# Fitting a minibinder to a Meloidogyne Plus3 domain-containing protein

A phenylalanine sits on a strand of the target, a Plus3 domain-containing protein from Meloidogyne, among mostly polar and charged neighbors. A 77-residue minibinder meets this site with its second helix and its strands.

Target sequence: MSDYDYDDEYEDEQHEEVRHIDDLEPVVLSRGKLIRLAEKSPDKFDDLVRKCFVRILTKTDKATFHSIYRILGVVDTEVPIGKSKYSKRLKVDNRSERTLECIASEPITEDEFYGWVNNAREKEEIIPTISWVKHRAAEIRSALYGSTSNRKSKGRDDDIEEGEIGPSRKKSKK

Starting binder: SEEEEEALFEELASEEYRAPVEEMLRALEDDMDVSPRQARRIILGLLKKIAAAKAAGGASSVTHFDPETGIRITFKL

In silico complex, binder last:
């Protein structure tokens, strides 16, 4: 417990569990981000996504379910899915393997975040710390943008082409 | 209270909803890592909202959110 007194804010982040959706969101991976990680950093993909979070869609005949799961591992398949050359599936929370198509593209909501925390506490699961999230998010950002020549942090052009509604987009062209 | 909730579950999970309820319980337990007791509690909450929506009329779907698990369900009426 040396030096604890003068680094409260630093100590808070290292020990403090995530408390708000903003604390966790940097490691909640959308379907699009997962696809890009698999394309840009295939060798690091498994390590980068492990212990991160996804919002998963489950369907029955009459109902659609959304929930948050933690990624436990990655399984490669030989069946192509979308643009990914490696058909990857995520092994979540010791249950089943989920294709990337089952991963929501929309961000999680505050209600879903708090529900996950409550359930994790009942099951005595590990709740990530803010410090861990920041470090993993930096690794993910580096993999998405640092391995491709000097990508500026403000460059979001590669996302704009998929649903961009812009005034001068030249009639969505193409 | 548990006896009352179980009776209400049986009442609301009528023959019309029996198959969908069974399918949803399996999805919750098998795919979403909830206990059988939690799954029934969640579905009971959904069934109450279904009953209310049917009484009010006009809705094509019902959304139920369970704050204990973070699971959101949208059910087609």
């Amino acid at each position: 417990m040396s030096d604890y007194d003068y680094d409260d804010e630093y100590e808070d982040e290292q020990h403090e569990e995530v408390r708000h959706i903003d604390d966790l969101e940097p490691v909640v991976l959308s379907r699009g981000k997962l696809i890009r990680l698999a394309e840009k950093s295939p060798d690091k993909f498994d390590d980068l996504v492990r212990k991160c979070f996804v919002r998963i869609l489950t369907k029955t005949d009459k109902a659609t379910f959304h929930s948050i799961y933690r990624i436990l591992g990655v399984v490669d398949t030989e069946v192509p899915i979308g643009k990914s050359k490696y058909s990857k599936r995520l092994k979540v929370d010791n249950r089943s393997e989920r294709t990337l198509e089952c991963i929501a593209s929309e961000p999680i909501t505050e209600d879903e975040f708090y529900g996950w925390v409550n359930n994790a506490r009942e099951k005595e699961e590990i709740i990530p710390t803010i410090s861990w999230v920041k470090h993993r998010a930096a690794e993910i950002r580096s993999a998405l943008y640092g391995s491709t020549s000097n990508r500026k942090s403000k460059g979001r052009d590669d996302d704009i082409e998929e649903g961009e509604i812009g005034p001068s987009r030249k009639k969505s062209k193409k | 209270s548990e006896e009352e909730e179980e009776a209400l579950f049986e009442e609301l999970a009528s023959e019309e909803y029996r198959a969908p309820v069974e399918e949803m319980l399996r999805a919750l337990e098998d795919d979403m890592d909830v206990s059988p007791r939690q799954a029934r509690r969640i579905i009971l909450g959904l069934l109450k909202k279904i009953a209310a929506a049917k009484a009010a009329g006009g809705a094509s779907s019902v959304t139920h959110f369970d704050p204990e698990t973070g699971i959101r369900i949208t059910f087609k009426l």

All structures and binding effects here are computed estimates, untested by experiment. Each mutant is compared with the template, the best design up to that point.

## 1. Lys76Glu

Binder Lys76, on the second strand, hydrogen-bonds through its backbone to target Lys62. Would the binder bind better or worse after Lys76Glu?

Result: Neither; predicted binding is similar, and the template stays. Glu76 still pairs with the backbone of Lys62, which may explain why reversing the charge matters little.

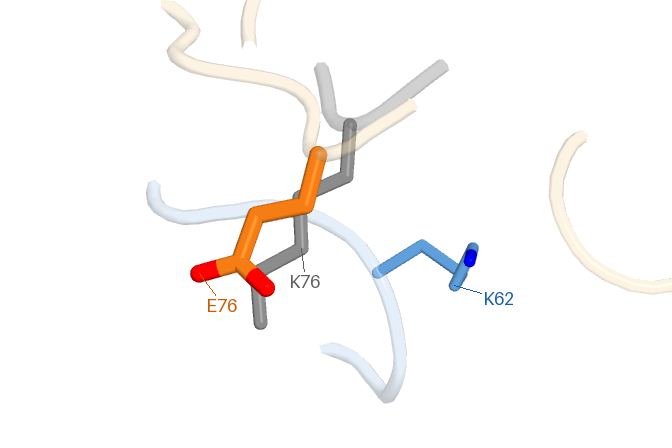
Lys76Glu beside target Lys62, with the old side chain gray, the new one orange and the target's residues blue. Only one of the repeated predictions is pictured each time, with dashes for its possible hydrogen bonds; the text follows the consensus of the predictions, so the two can differ.

## 2. Glu29Arg

Binder Glu29, on the second helix, only grazes target Arg95. Glu29Arg: keep or toss, binding-wise?

Result: Either. Predicted binding is about the same, so the template is unchanged. Arg29 finds no lasting partner on the target, suggesting a peripheral position.

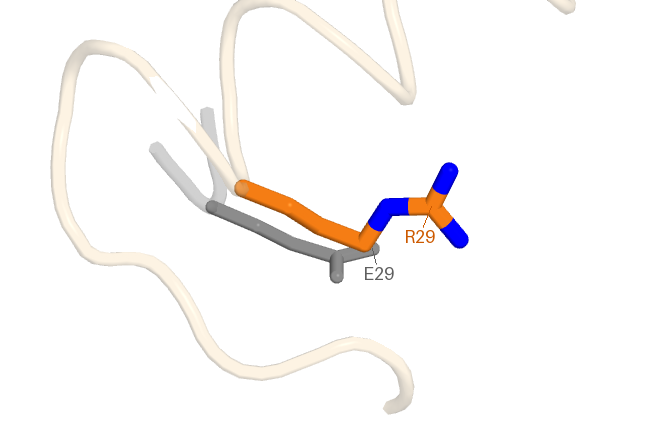
Glu29Arg, with no target residue near enough to draw.

## 3. Leu28Lys

Binder Leu28, on the second helix, rests against target Phe65. What would you expect Leu28Lys to do to binding strength, if anything?

Result: Probably weaken it greatly, the prediction says. Lys28 still reaches the ring, but binder Pro20 and Glu23 lose their contacts with the target loop from Thr60 to Lys62. A charge in this hydrophobic spot may shift the helix.

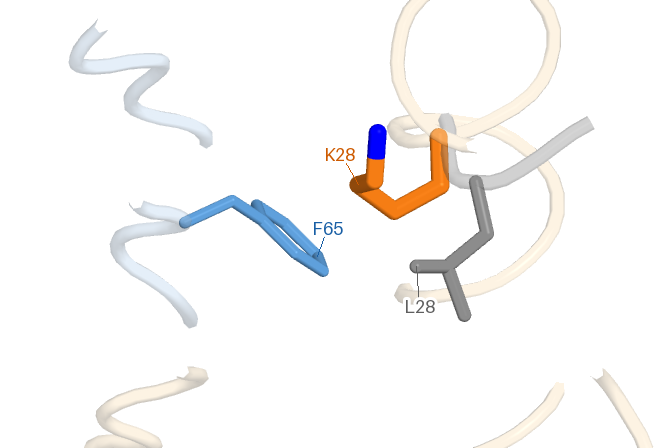
Leu28Lys beside target Phe65.

## 4. Ile73His

Binder Ile73 meets target Phe65 from the second strand. Would binding be better or worse after Ile73His?

Result: Far worse, by prediction. The model finds no reliable placement for the binder, so new contacts cannot be described. A polar ring is presumably a poor substitute for isoleucine's hydrophobic packing.

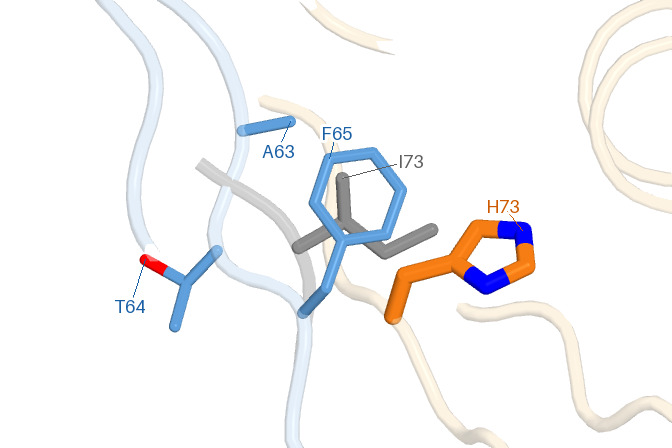
Ile73His with target Ala63, Thr64 and Phe65.

## 5. Arg72Ala

Binder Arg72, on the second strand, forms a salt bridge with target Glu112, pairs backbones with His66 and lies near the like-charged Arg55. Arg72Ala: keep or toss?

Result: Toss; predicted binding worsens. Ala72 keeps the backbone pairing and nestles against His66, but the salt bridge is gone. That attraction likely outweighs any repulsion from Arg55.

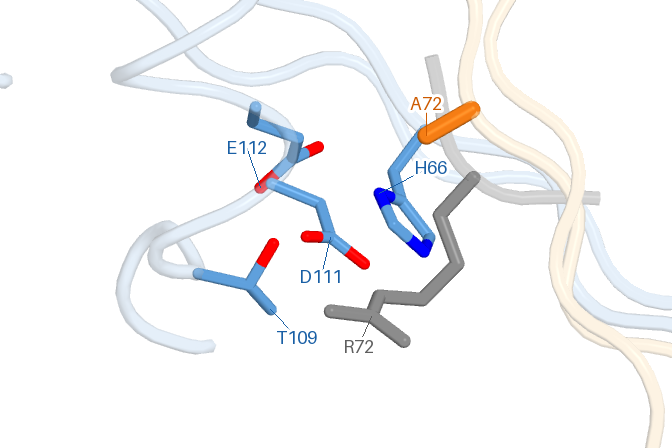
Arg72Ala with target His66, Thr109, Asp111 and Glu112.

## 6. Met24Trp + Phe75Val

Binder Met24, on the second helix, lies against target Ala63 and Phe65, while binder Phe75, on the second strand, leans on target Lys62. What should Met24Trp + Phe75Val do to binding?

Result: It is predicted to weaken it. Trp24 keeps methionine's partners and adds packing and a hydrogen bond with target Thr60, but Val75 hardly reaches Lys62. Either the added bulk or the lost packing could be responsible.

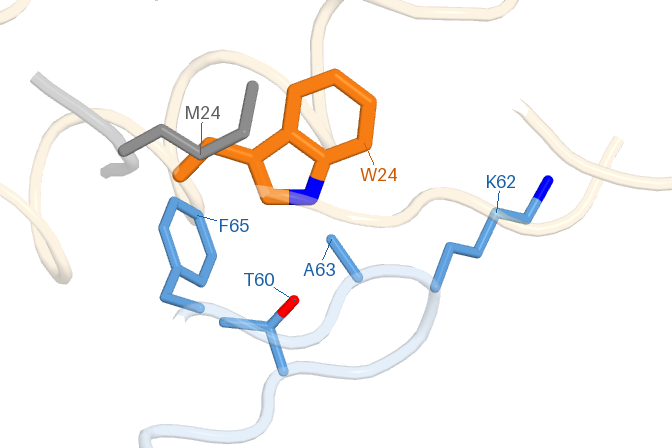
Met24Trp with target Thr60, Lys62, Ala63 and Phe65.

## 7. Met24Ile

The template still has Met24 against target Ala63 and Phe65. Would it bind better or worse after Met24Ile?

Result: Worse, according to the model. Ile24 touches the same residues, so the contacts do not explain the drop. Methionine's flexible, unbranched chain may simply fit better.

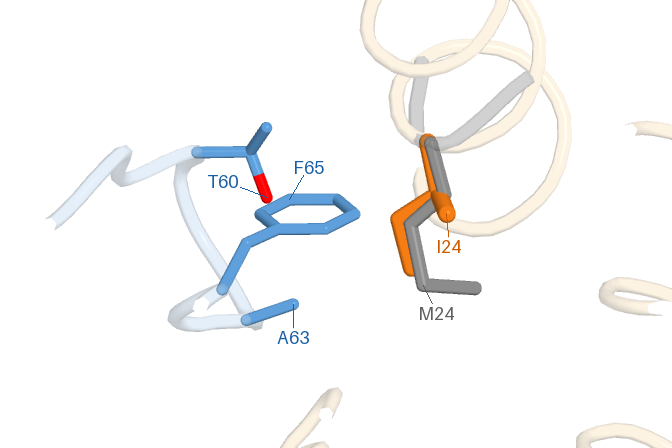
Met24Ile with target Thr60, Ala63 and Phe65.

## 8. Arg72Met

Binder Arg72 bridges to target Glu112, and methionine offers much of its length without the charge. Arg72Met: keep or toss?

Result: Toss; modeled binding worsens. Met72 retains the backbone pairing with target His66 but cannot form the salt bridge. Length alone seems not to replace the charge.

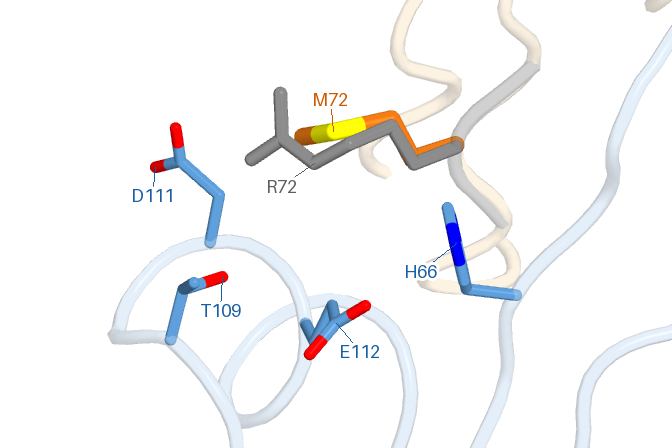
Arg72Met with target His66, Thr109, Asp111 and Glu112.

## 9. Met32Glu

Binder Met32, at the end of the second helix, contacts target Phe65 and Tyr69, and its backbone hydrogen-bonds to the tyrosine. What effect, if any, would you expect from Met32Glu?

Result: Much weaker predicted binding. Glu32 gives up these contacts and merely brushes target Asn94. A carboxylate probably prefers water to this aromatic surface.

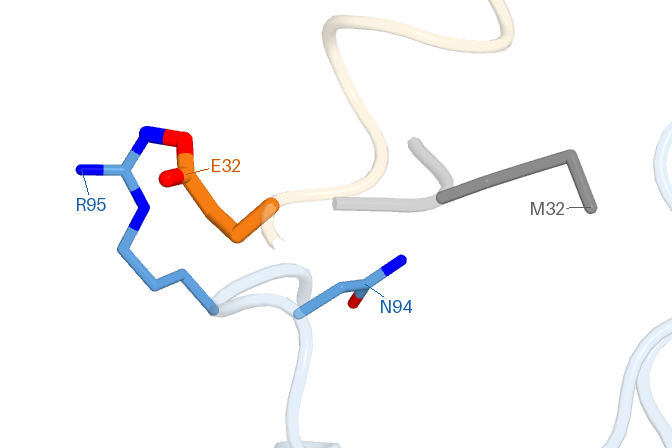
Met32Glu with target Asn94 and Arg95, the old binder overlaid on the new pose.

## 10. Met24Arg + Asp31Asn

On the binder's second helix, Met24 touches target Ala63 and Phe65, and Asp31 makes backbone hydrogen bonds to target Tyr69 and Arg98. Is binding better or worse after Met24Arg + Asp31Asn?

Result: Far worse in the prediction, which yields no dependable bound arrangement. A charge at hydrophobic position 24 is a plausible cause, but neither edit is tested alone.

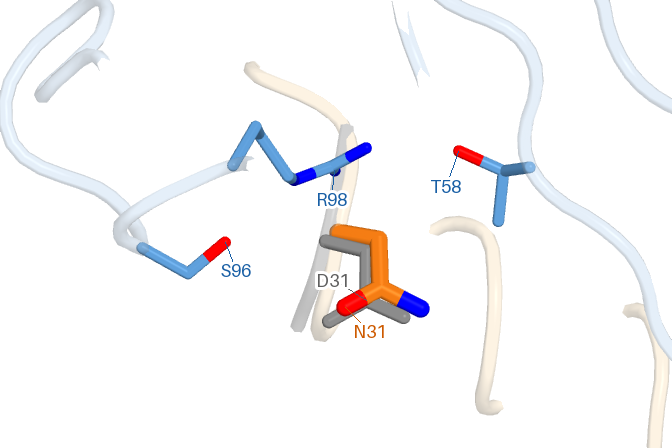
Asp31Asn with target Thr58, Ser96 and Arg98, the mutant overlaid on the template's pose.

## 11. Glu68Asp

Binder Glu68, in the loop between the strands, lightly touches Gly115, Asn118 and Asn119 on a target helix. Glu68Asp: keep or toss?

Result: Keep; predicted binding improves, and this mutant becomes the template. Asp68 carries the same charge on a shorter chain and only skims Gly115 and Asn119. The contacts leave the gain unexplained.

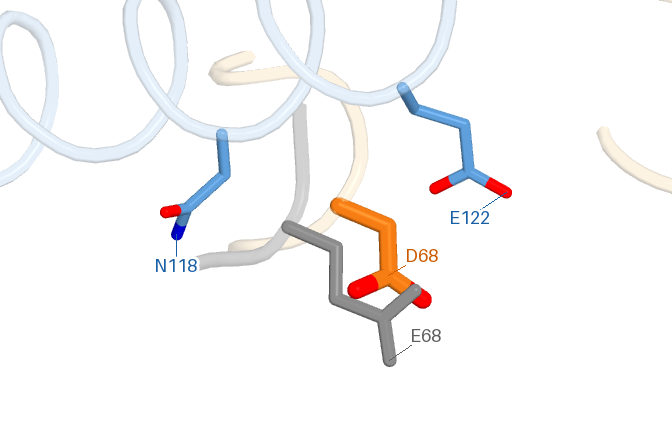
Glu68Asp with target Asn118 and Glu122.

## 12. Met32Leu

In the new template, Met32 sits against target Phe65 and makes a backbone hydrogen bond to Tyr69. What might Met32Leu do to binding strength?

Result: Weaken it, as computed. Leu32 touches both aromatic rings, but the hydrogen bond disappears. The branched side chain may seat the helix end a little differently.

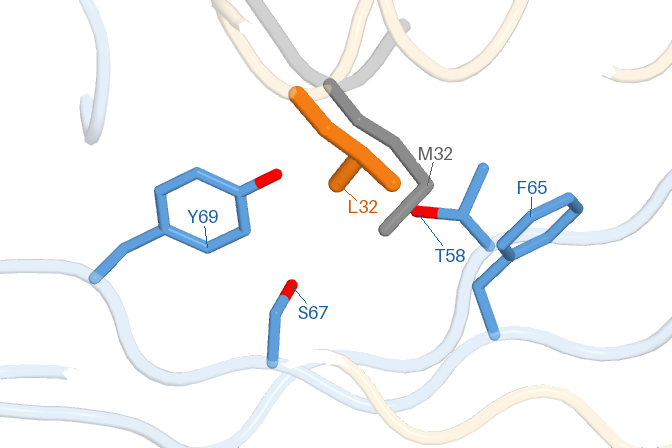
Met32Leu with target Thr58, Phe65, Ser67 and Tyr69.

## 13. Ala27Val + Met32Leu

Binder Ala27, on the second helix, scarcely reaches target Thr58, Thr60 and Phe65, while binder Met32 engages Phe65 and Tyr69. Would binding be better or worse after Ala27Val + Met32Leu?

Result: Better, the model predicts, and both edits join the template. Val27 presses on target Phe65, and Leu32 touches both rings with the hydrogen bond to Tyr69 intact. Since Met32Leu alone does worse, valine appears to make the difference, perhaps by filling space that alanine leaves empty.

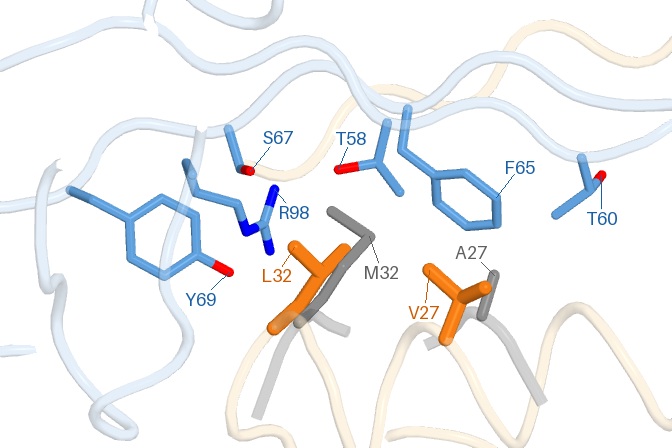
Ala27Val + Met32Leu with target Thr58, Thr60, Phe65 and Tyr69.

## 14. Gly70Asn

Binder Gly70, on the second strand, has only faint contact with target His66, Glu112 and Gly115. Gly70Asn: keep or toss?

Result: Toss; computed binding worsens. Asn70 hydrogen-bonds to the backbone of target Ile68, but binder Leu32 and Pro67 lose their backbone bonds to target Tyr69 and Asn118, respectively. Making room for a side chain may displace the binder.

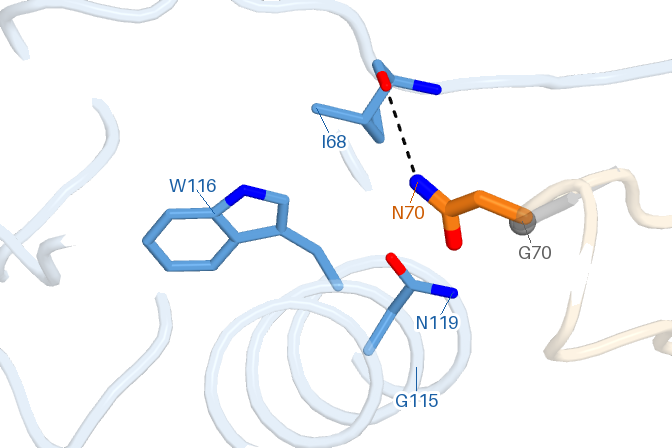
Gly70Asn with target Ile68, Gly115, Trp116 and Asn119, the old binder overlaid on the new pose.

## 15. Pro20Ala + Arg72Ser

Binder Pro20, on the second helix, rests on target Lys62, and binder Arg72 bridges to target Glu112. What would you expect of Pro20Ala + Arg72Ser?

Result: Weaker predicted binding. Ala20 still meets Lys62 and Ser72 still pairs with target His66, but the salt bridge is lost. That fits the other Arg72 mutants, although Pro20Ala may contribute.

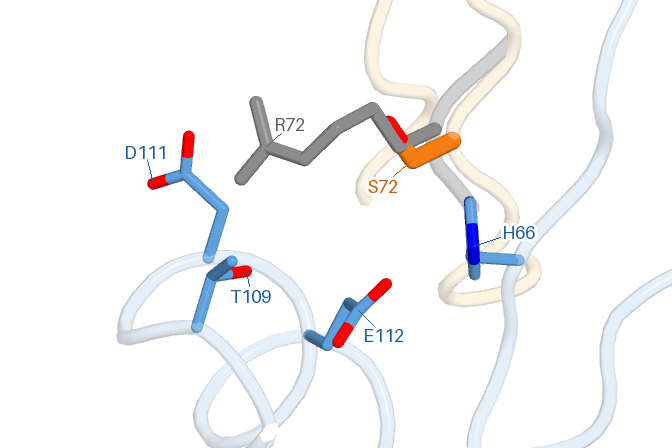
Arg72Ser with target His66, Thr109, Asp111 and Glu112.

## 16. Phe65Val

The binder's own Phe65, on its first strand, lies against target Asp111 and Glu112. Would the binder bind better or worse after Phe65Val?

Result: Better, by prediction, and the edit is kept. Val65 holds the same contacts, binder Asp68 gains a backbone pairing with target Asn119, and binder Arg72 settles against target His66 and Glu112. The smaller side chain may let the strands approach this acidic patch more closely.

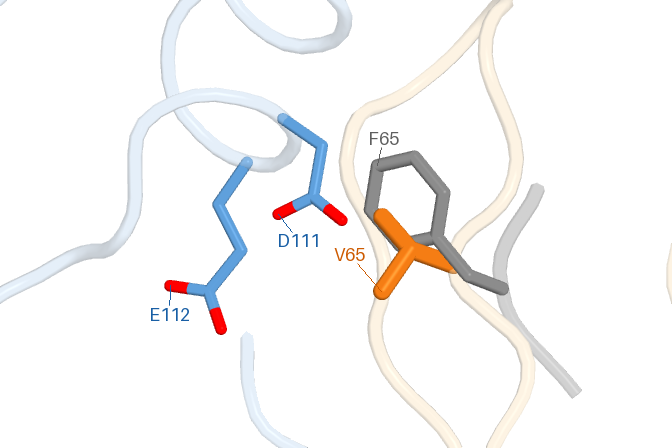
Phe65Val with target Asp111 and Glu112.

## What does this target want from a binder?

The best design carries Ala27Val + Met32Leu + Phe65Val + Glu68Asp. It is predicted to bind far better than the starting binder, with a confidently modeled interface.

Final binder: SEEEEEALFEELASEEYRAPVEEMLRVLEDDLDVSPRQARRIILGLLKKIAAAKAAGGASSVTHVDPDTGIRITFKL

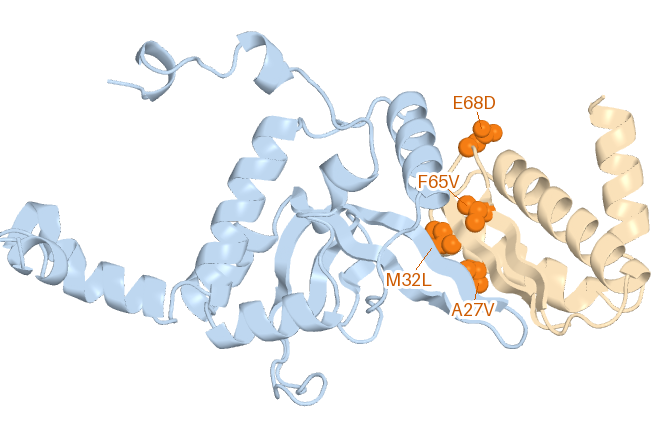
The final complex, with the target pale blue, the binder pale orange and side chains that differ from the start as orange spheres.

The predictions favor a hydrophobic cluster around target Phe65, built from binder Met24, Val27, Leu28, Leu32 and Ile73, with Leu32 favored only alongside Val27. Next to it, binder positions 72, 74 and 76 pair backbones with target His66, Thr64 and Lys62. Toward the target helix, the favored binder residues are a positively charged arginine at 72, a compact valine at 65, a short aspartate at 68 and glycine at 70.

Charge reversals at binder positions 29 and 76 appear tolerated. The predictions argue against putting charged or polar side chains in the hydrophobic cluster, replacing Met24, crowding position 70, or giving up the salt bridge to target Glu112.